Designing a helical minibinder against the phosphocarrier protein HPr

A protein surface that mixes greasy and charged groups poses a chemical problem: a partner has to cover the nonpolar side chains without cutting the polar ones off from water or hydrogen bonds. The site considered here, on the phosphocarrier protein HPr from Eubacterium, is of this kind, with methionine, isoleucine and leucine exposed among hydroxyl-bearing and basic residues.

The target sequence was: MKSFKHNIKDELGLHARPASVLATEAKKYSSKITVTANDKTVDGASMIGLMTMALKHGQEITINIEGDDEDNAYAGLQALCQESV

The starting design, a 92-residue minibinder, was: SRLVEELKEAAKRGDIKRMKRLAKELMKMMMEMESPEERRRIIREIENLAREKEREGRGKLAYLLDALVAAAIEGPSEKTLEFVLEIFEKFQ

A model of the two together, with the target as the first chain:
Amino acid sequence: MKSFKHNIKDELGLHARPASVLATEAKKYSSKITVTANDKTVDGASMIGLMTMALKHGQEITINIEGDDEDNAYAGLQALCQESV
Amino acid sequence: SRLVEELKEAAKRGDIKRMKRLAKELMKMMMEMESPEERRRIIREIENLAREKEREGRGKLAYLLDALVAAAIEGPSEKTLEFVLEIFEKFQ
Repeated sequence: MKSFKHNIKDELGLHARPASVLATEAKKYSSKITVTANDKTVDGASMIGLMTMALKHGQEITINIEGDDEDNAYAGLQALCQESV
Repeated sequence: SRLVEELKEAAKRGDIKRMKRLAKELMKMMMEMESPEERRRIIREIENLAREKEREGRGKLAYLLDALVAAAIEGPSEKTLEFVLEIFEKFQ
């Protein structure tokens, strides 16, 4: 299991564009990917799940990754978040 | 569609309560829709509206419209309808 924290950079929060980007990347991996914020955990591959949290600019999220390709998912999701979330 | 035009008018006025009612009607219509092409057309119109509100600096309205887009893309259902209504409640 691997995890990392990220602070949302998008001024509109985790809205459809960054949520779509994150969910699409998460779908590339066989690992189970979840996002935790505000004491709630949602499926990281679910765009509507991500948006349900209504997260704002600057809020911290935790990305949780567990699976056979978790090392690849960790690297890919970390880079994606730094660039686009 | 008539519902999309009404949604555009409600968004122009910032009428979130009316947008919520129209979003519910649109989701129900899309749940019964048999044409994937027509559904994609409706989604694209709502997405264009969301981008318009984003460009205008109306981030709250853009977020609400994007929630509707996200629900429709994932698949119109009672579950995704509940998601849409929950998001609208958080922004009222």

All structures and binding outcomes described here were computed, and none was measured.

In the starting model, the binder met HPr mainly through its fourth and fifth helices. On helix 4, Tyr63 lay against target His15 and Met51, Asp66 against target Ala16, Ala70 against target Met47, and Glu74 against target Ile48. On helix 5, Phe83 covered target Ile48, Met51 and Thr52, while Lys90 reached the backbone of that threonine. From helix 3, Glu54 touched target Leu12 and formed a salt bridge with target Arg17, which also had the binder's positively charged Arg51 nearby. Each variant was made from the best design so far, called the parent, and compared with it.

The E74D variant was set against the parent, and its predicted binding was inferior. Glu74, on binder helix 4, had rested against target Ile48. Aspartate keeps the negative charge but is one methylene shorter, so it offers less reach and less nonpolar surface to an isoleucine. That may account for the loss, although the variant could not be placed reliably on HPr and its own contacts remained unknown.

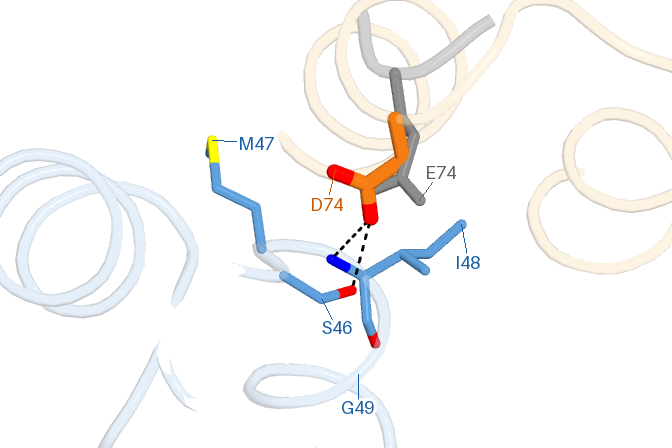
E74D is shown with target Ser46, Met47, Ile48 and Gly49, with the old side chain in gray, the new one in orange and target residues in blue. In every panel, a dashed line is a polar contact in that particular model; the text counts only contacts that most of the models share.

The D66I variant's modelled grip on the target was looser than before. Asp66, also on helix 4, had been in contact with target Ala16. A hydrophobic residue might seem a natural partner for alanine, but isoleucine branches close to the backbone and may have been an awkward fit there. The prediction gave no dependable arrangement of the complex in which to check this.

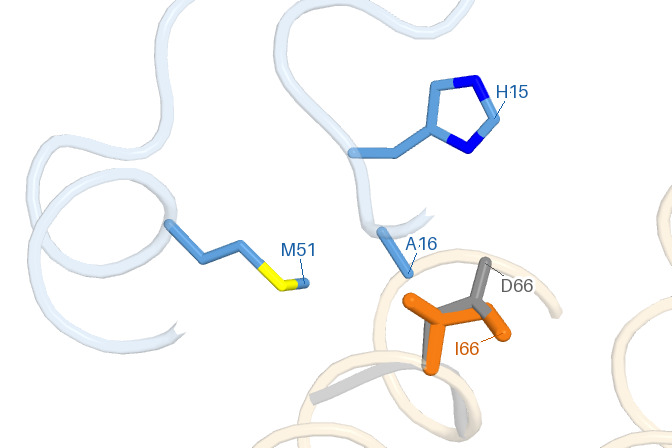
D66I is overlaid on the parent's pose beside target His15, Ala16 and Met51.

For K90E, predicted affinity went down. Lys90, on binder helix 5, had hydrogen-bonded to the backbone of target Thr52 while sitting close to the like charge of target Lys40. Reversing the charge could in principle have turned repulsion into attraction, but a carboxylate is a poor neighbour for a backbone carbonyl, and that may have mattered more. The variant's position on HPr was too uncertain to show any new pairing.

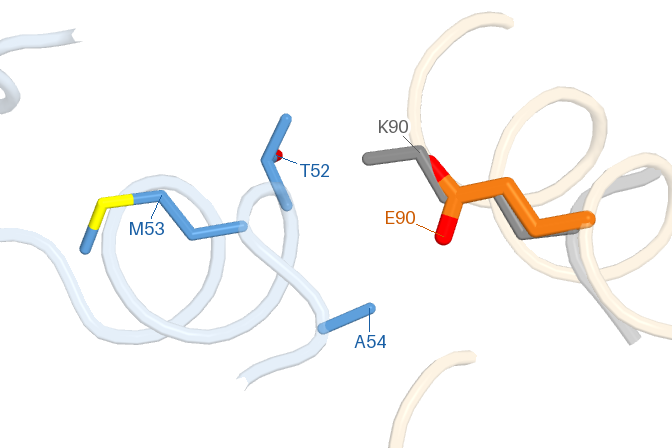
K90E is overlaid on the parent's pose beside target Thr52, Met53 and Ala54.

With F91Y, the binder was predicted to hold the target less firmly. Phe91, near the end of helix 5, had only grazed target Ala54. Tyrosine adds a hydroxyl that needs water or a hydrogen-bonding partner, which can be costly in a sheltered spot. No trustworthy binding geometry emerged for the variant, and the faint original contact did not explain the result.

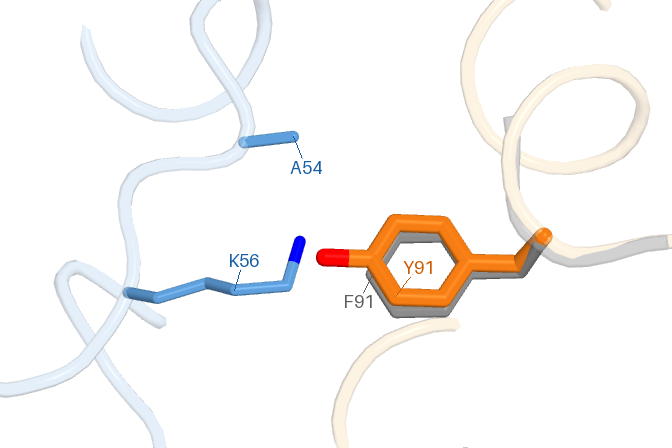
F91Y is overlaid on the parent's pose beside target Ala54 and Lys56.

Compared with the parent, the Y63I variant was computed to bind less well. Tyr63, on helix 4, had done two jobs, lying against target His15 and Met51 and hydrogen-bonding to the Met51 backbone. Isoleucine is hydrophobic, but it has neither a flat ring nor a hydroxyl. The complex was no longer predicted with confidence, plausibly because a shorter aliphatic side chain could not reproduce those interactions.

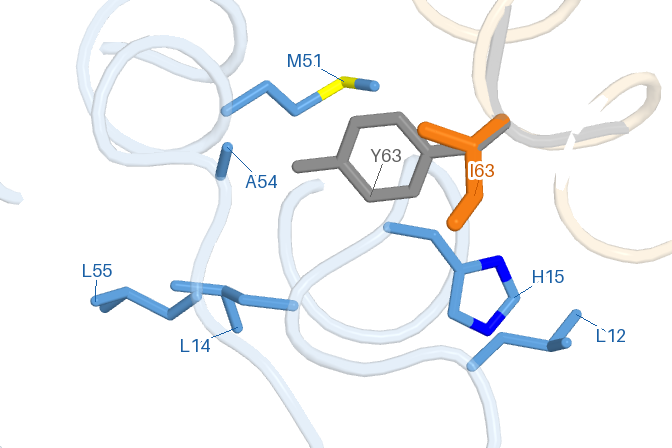
Y63I is overlaid on the parent's pose among target residues including Leu14, His15, Met51 and Ala54.

The D66P variant's expected hold on HPr was weaker than the parent's. The mutation replaced the aspartate next to target Ala16 with a residue that lacks a backbone amide hydrogen and tends to kink helices. Helix 4 may have been distorted, though there was no reliable bound model to inspect. Since isoleucine had also lost ground here, the shared cause may simply have been the removal of a small, charged side chain.

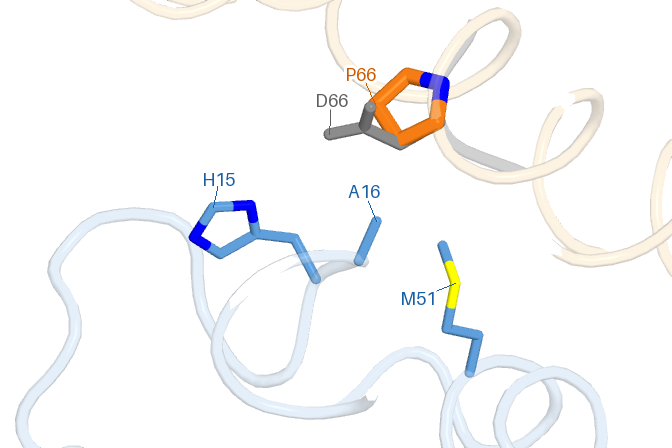
D66P is overlaid on the parent's pose beside target His15, Ala16 and Met51.

For Y63Q, computed affinity fell. Glutamine can donate a hydrogen bond, as binder Tyr63 had done to the backbone of target Met51, but it offers no broad face to target His15 or the methionine side chain. This variant also had no well-defined placement. Together with Y63I, it suggested that neither polarity nor hydrophobicity alone could stand in for tyrosine. The starting design remained the parent.

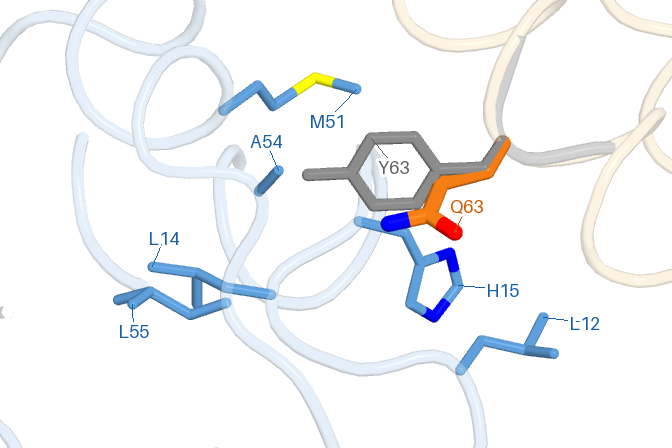
Y63Q is overlaid on the parent's pose among target residues including Leu14, His15, Met51 and Ala54.

With F83K, the binder was predicted to hold the target far more firmly. Phe83, on helix 5, had covered target Ile48, Met51 and Thr52, whereas Lys83 lay along Ile48, Gly49 and Thr52. Lysine's methylene chain can make nonpolar contacts while its charged tip stays in water.

Contacts shifted elsewhere too. Binder Ala70 and Ala71 both came against target Ile48, binder Glu74 left Ile48 and hydrogen-bonded to target Ser46, and binder Glu54 lost touch with target Leu12. One reading is that exchanging a rigid ring for a slender, flexible chain let helix 4 settle more closely around Ile48. F83K was carried forward.

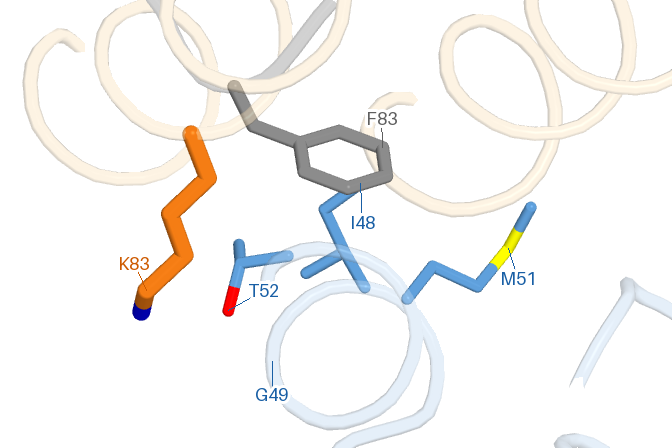
F83K is shown with target Ile48, Gly49, Met51 and Thr52.

The A62S variant was set against this new parent, and its predicted binding was essentially indistinguishable. Although position 62 adjoins Tyr63 on helix 4, neither alanine nor serine made a consistent contact with HPr. The added hydroxyl apparently had nothing on the target to engage, and the alanine was retained.

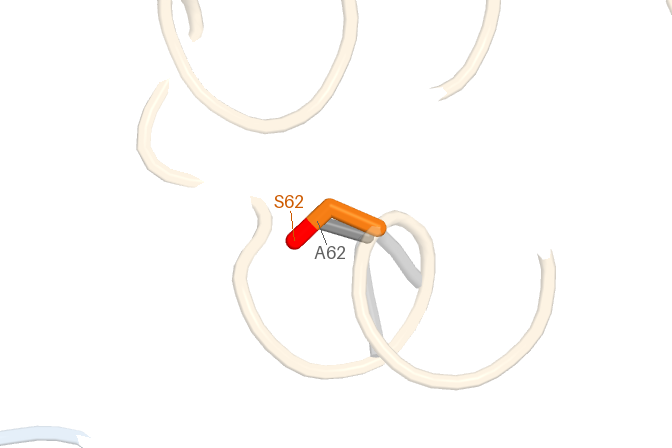
A62S is shown on the binder, with no target residue close enough to be drawn.

The I73E variant's modelled grip was tighter than before. Neither the old nor the new side chain at this helix 4 position kept a steady contact with the target, so the contacts did not explain the gain. Glutamate may have suited a water-facing position better, or improved the binder's overall charge distribution, but both ideas are conjecture. The parent became F83K/I73E.

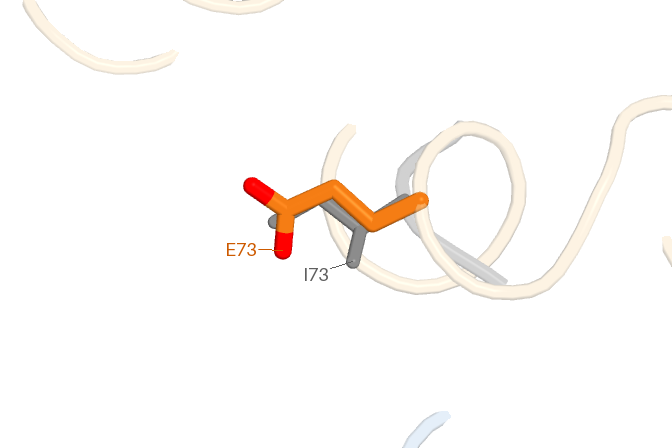
I73E is shown on the binder, with no target residue near enough to appear.

For G59H, predicted affinity went up. Gly59, on helix 4, had no side chain to offer and no steady contact with HPr, while His59 reached target Leu12, a loop residue. At the same time, target Arg17 lost both its salt bridge with binder Glu54 and its unfavorable closeness to binder Arg51. Covering the leucine with a ring probably helped, and replacing glycine may also have steadied the helix. The parent became F83K/I73E/G59H.

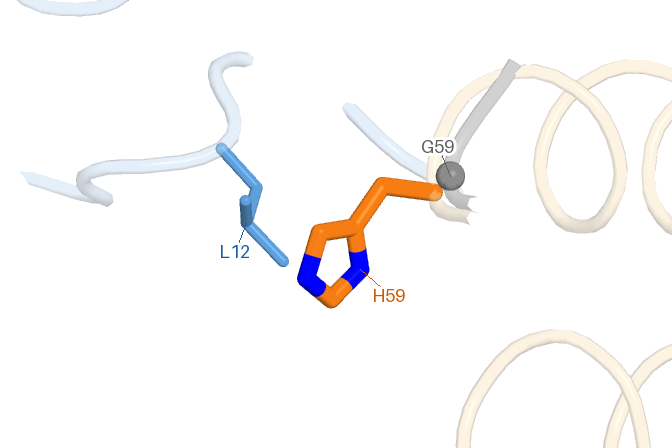
G59H is shown with target Leu12.

With A70L, the binder was expected to hold HPr less firmly. Ala70, on helix 4, had fitted against both target Met47 and Ile48, but Leu70 kept only Met47. Binder Ile87 picked up a contact with Ile48, while the hydrogen bond from binder Glu74 to target Ser46 disappeared. The larger side chain seems to have acted as a wedge where a methyl group had allowed the helices to meet closely, and it was not kept.

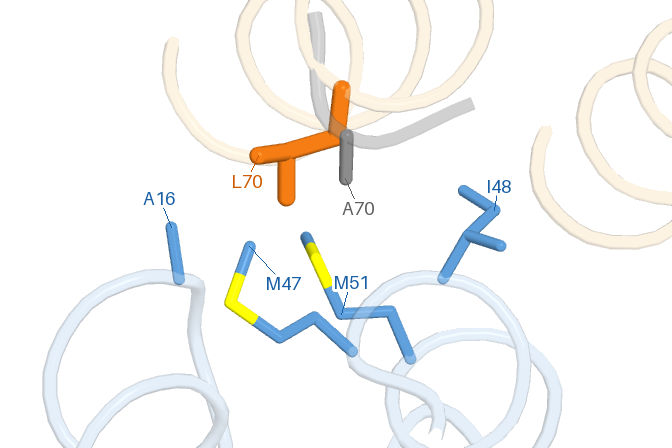
A70L is shown with target Ala16, Met47, Ile48 and Met51.

Compared with the parent, the E86D variant was computed to bind about equally well. Glu86, on helix 5, had formed a salt bridge with target Lys40 and leaned on target Thr52, and the shorter aspartate only brushed them. Meanwhile, the salt bridge between binder Glu54 and target Arg17 returned. One ion pair may have offset the other, or both may have been worth little, as is common for charges exposed to water. Glu86 stayed.

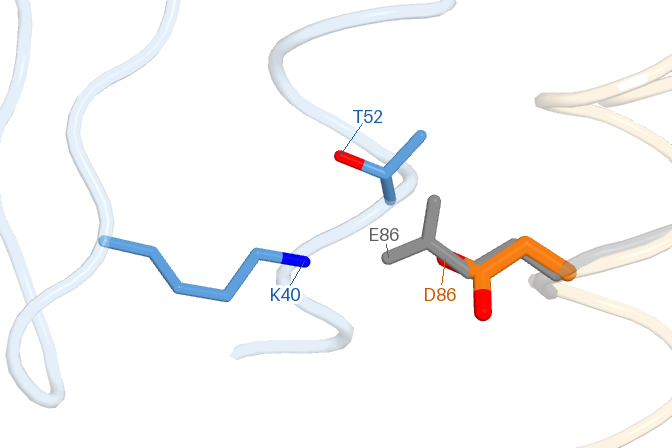
E86D is shown with target Lys40 and Thr52.

The V84A variant's predicted grip was far looser than the parent's. Val84, on helix 5, had made only marginal contact with target Ile48, and alanine did the same, so the interface contacts did not account for so large a loss. The valine may instead have supported the binder's own packing, keeping its helices in position to meet HPr. It remained in the parent.

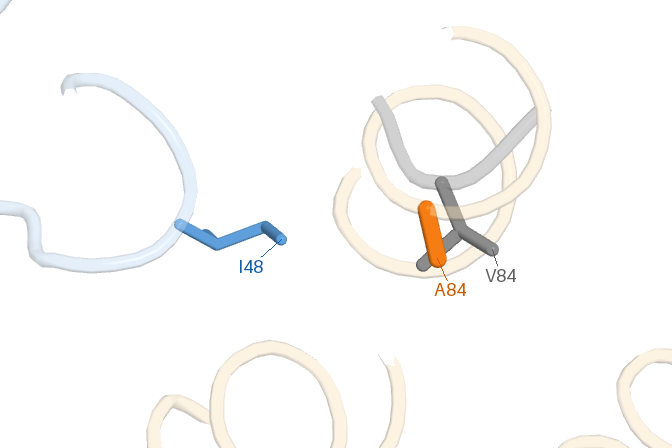
V84A is shown with target Ile48.

For K90T, computed affinity stayed roughly level. Threonine gave up the lysine's hydrogen bond to the backbone of target Thr52, escaped the like charge of target Lys40, and made only a glancing contact with target Ala54. The loss and the relief may have cancelled. This suggested that the earlier K90E result had more to do with introducing glutamate than with removing lysine, although the two variants had different parents. Lys90 was retained.

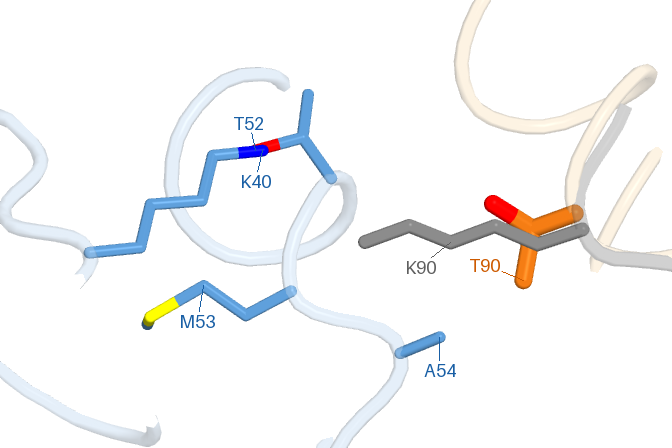
K90T is shown with target Lys40, Thr52, Met53 and Ala54.

With Y63V, the binder was predicted to hold the target far less firmly. Valine scarcely reached target Met51, and both the contact with target His15 and the hydrogen bond to the Met51 backbone were gone. As with isoleucine and glutamine, the likely problem was that this helix 4 position needed tyrosine's combination of length, ring and hydroxyl. The parent was unchanged.

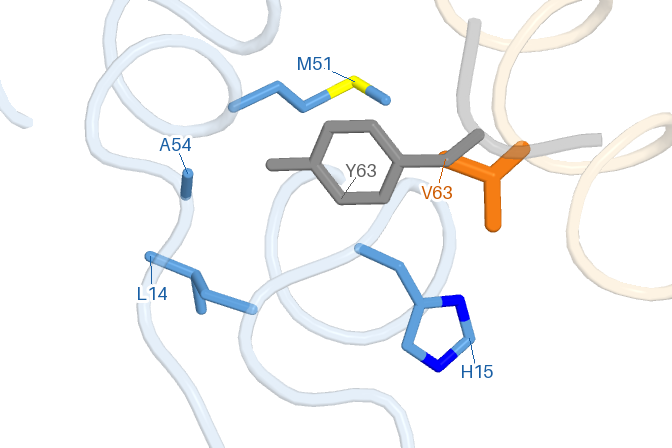
Y63V is shown with target Leu14, His15, Met51 and Ala54.

The best design overall was F83K/I73E/G59H, which had a confidently modelled interface and was predicted to bind far better than the starting design.

Its sequence was: SRLVEELKEAAKRGDIKRMKRLAKELMKMMMEMESPEERRRIIREIENLAREKEREGRHKLAYLLDALVAAAEEGPSEKTLEKVLEIFEKFQ

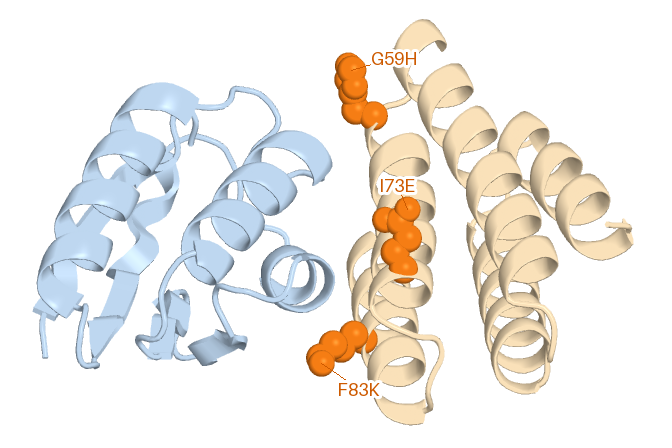
The whole final complex is shown with HPr in pale blue, the binder in pale orange, and the side chains changed by F83K/I73E/G59H as orange spheres.

Taken together, the predictions favored a binder that fitted closely around target Met47, Ile48, Met51 and Thr52. On binder helix 4, that meant tyrosine at 63 to span target His15 and Met51 and bond to the backbone, aspartate at 66 beside target Ala16, and a small side chain at 70, with Ala71 also meeting Ile48. Glutamate at 74 reached target Ser46, and histidine at 59 extended the interface to target Leu12. On helix 5, flexible lysine was much preferred to phenylalanine at 83, while Ile87 covered target Met51 and Thr52. Glutamate at 73 and valine at 84 were favored despite little or no contact with HPr.

The models tolerated serine at binder position 62, a shorter acid at 86 and threonine at 90, with no clear gain. They argued against replacing Tyr63, putting isoleucine or proline at 66, adding bulk at 70, shortening the side chain at 74 or 84, reversing the charge at 90, or adding a hydroxyl to Phe91.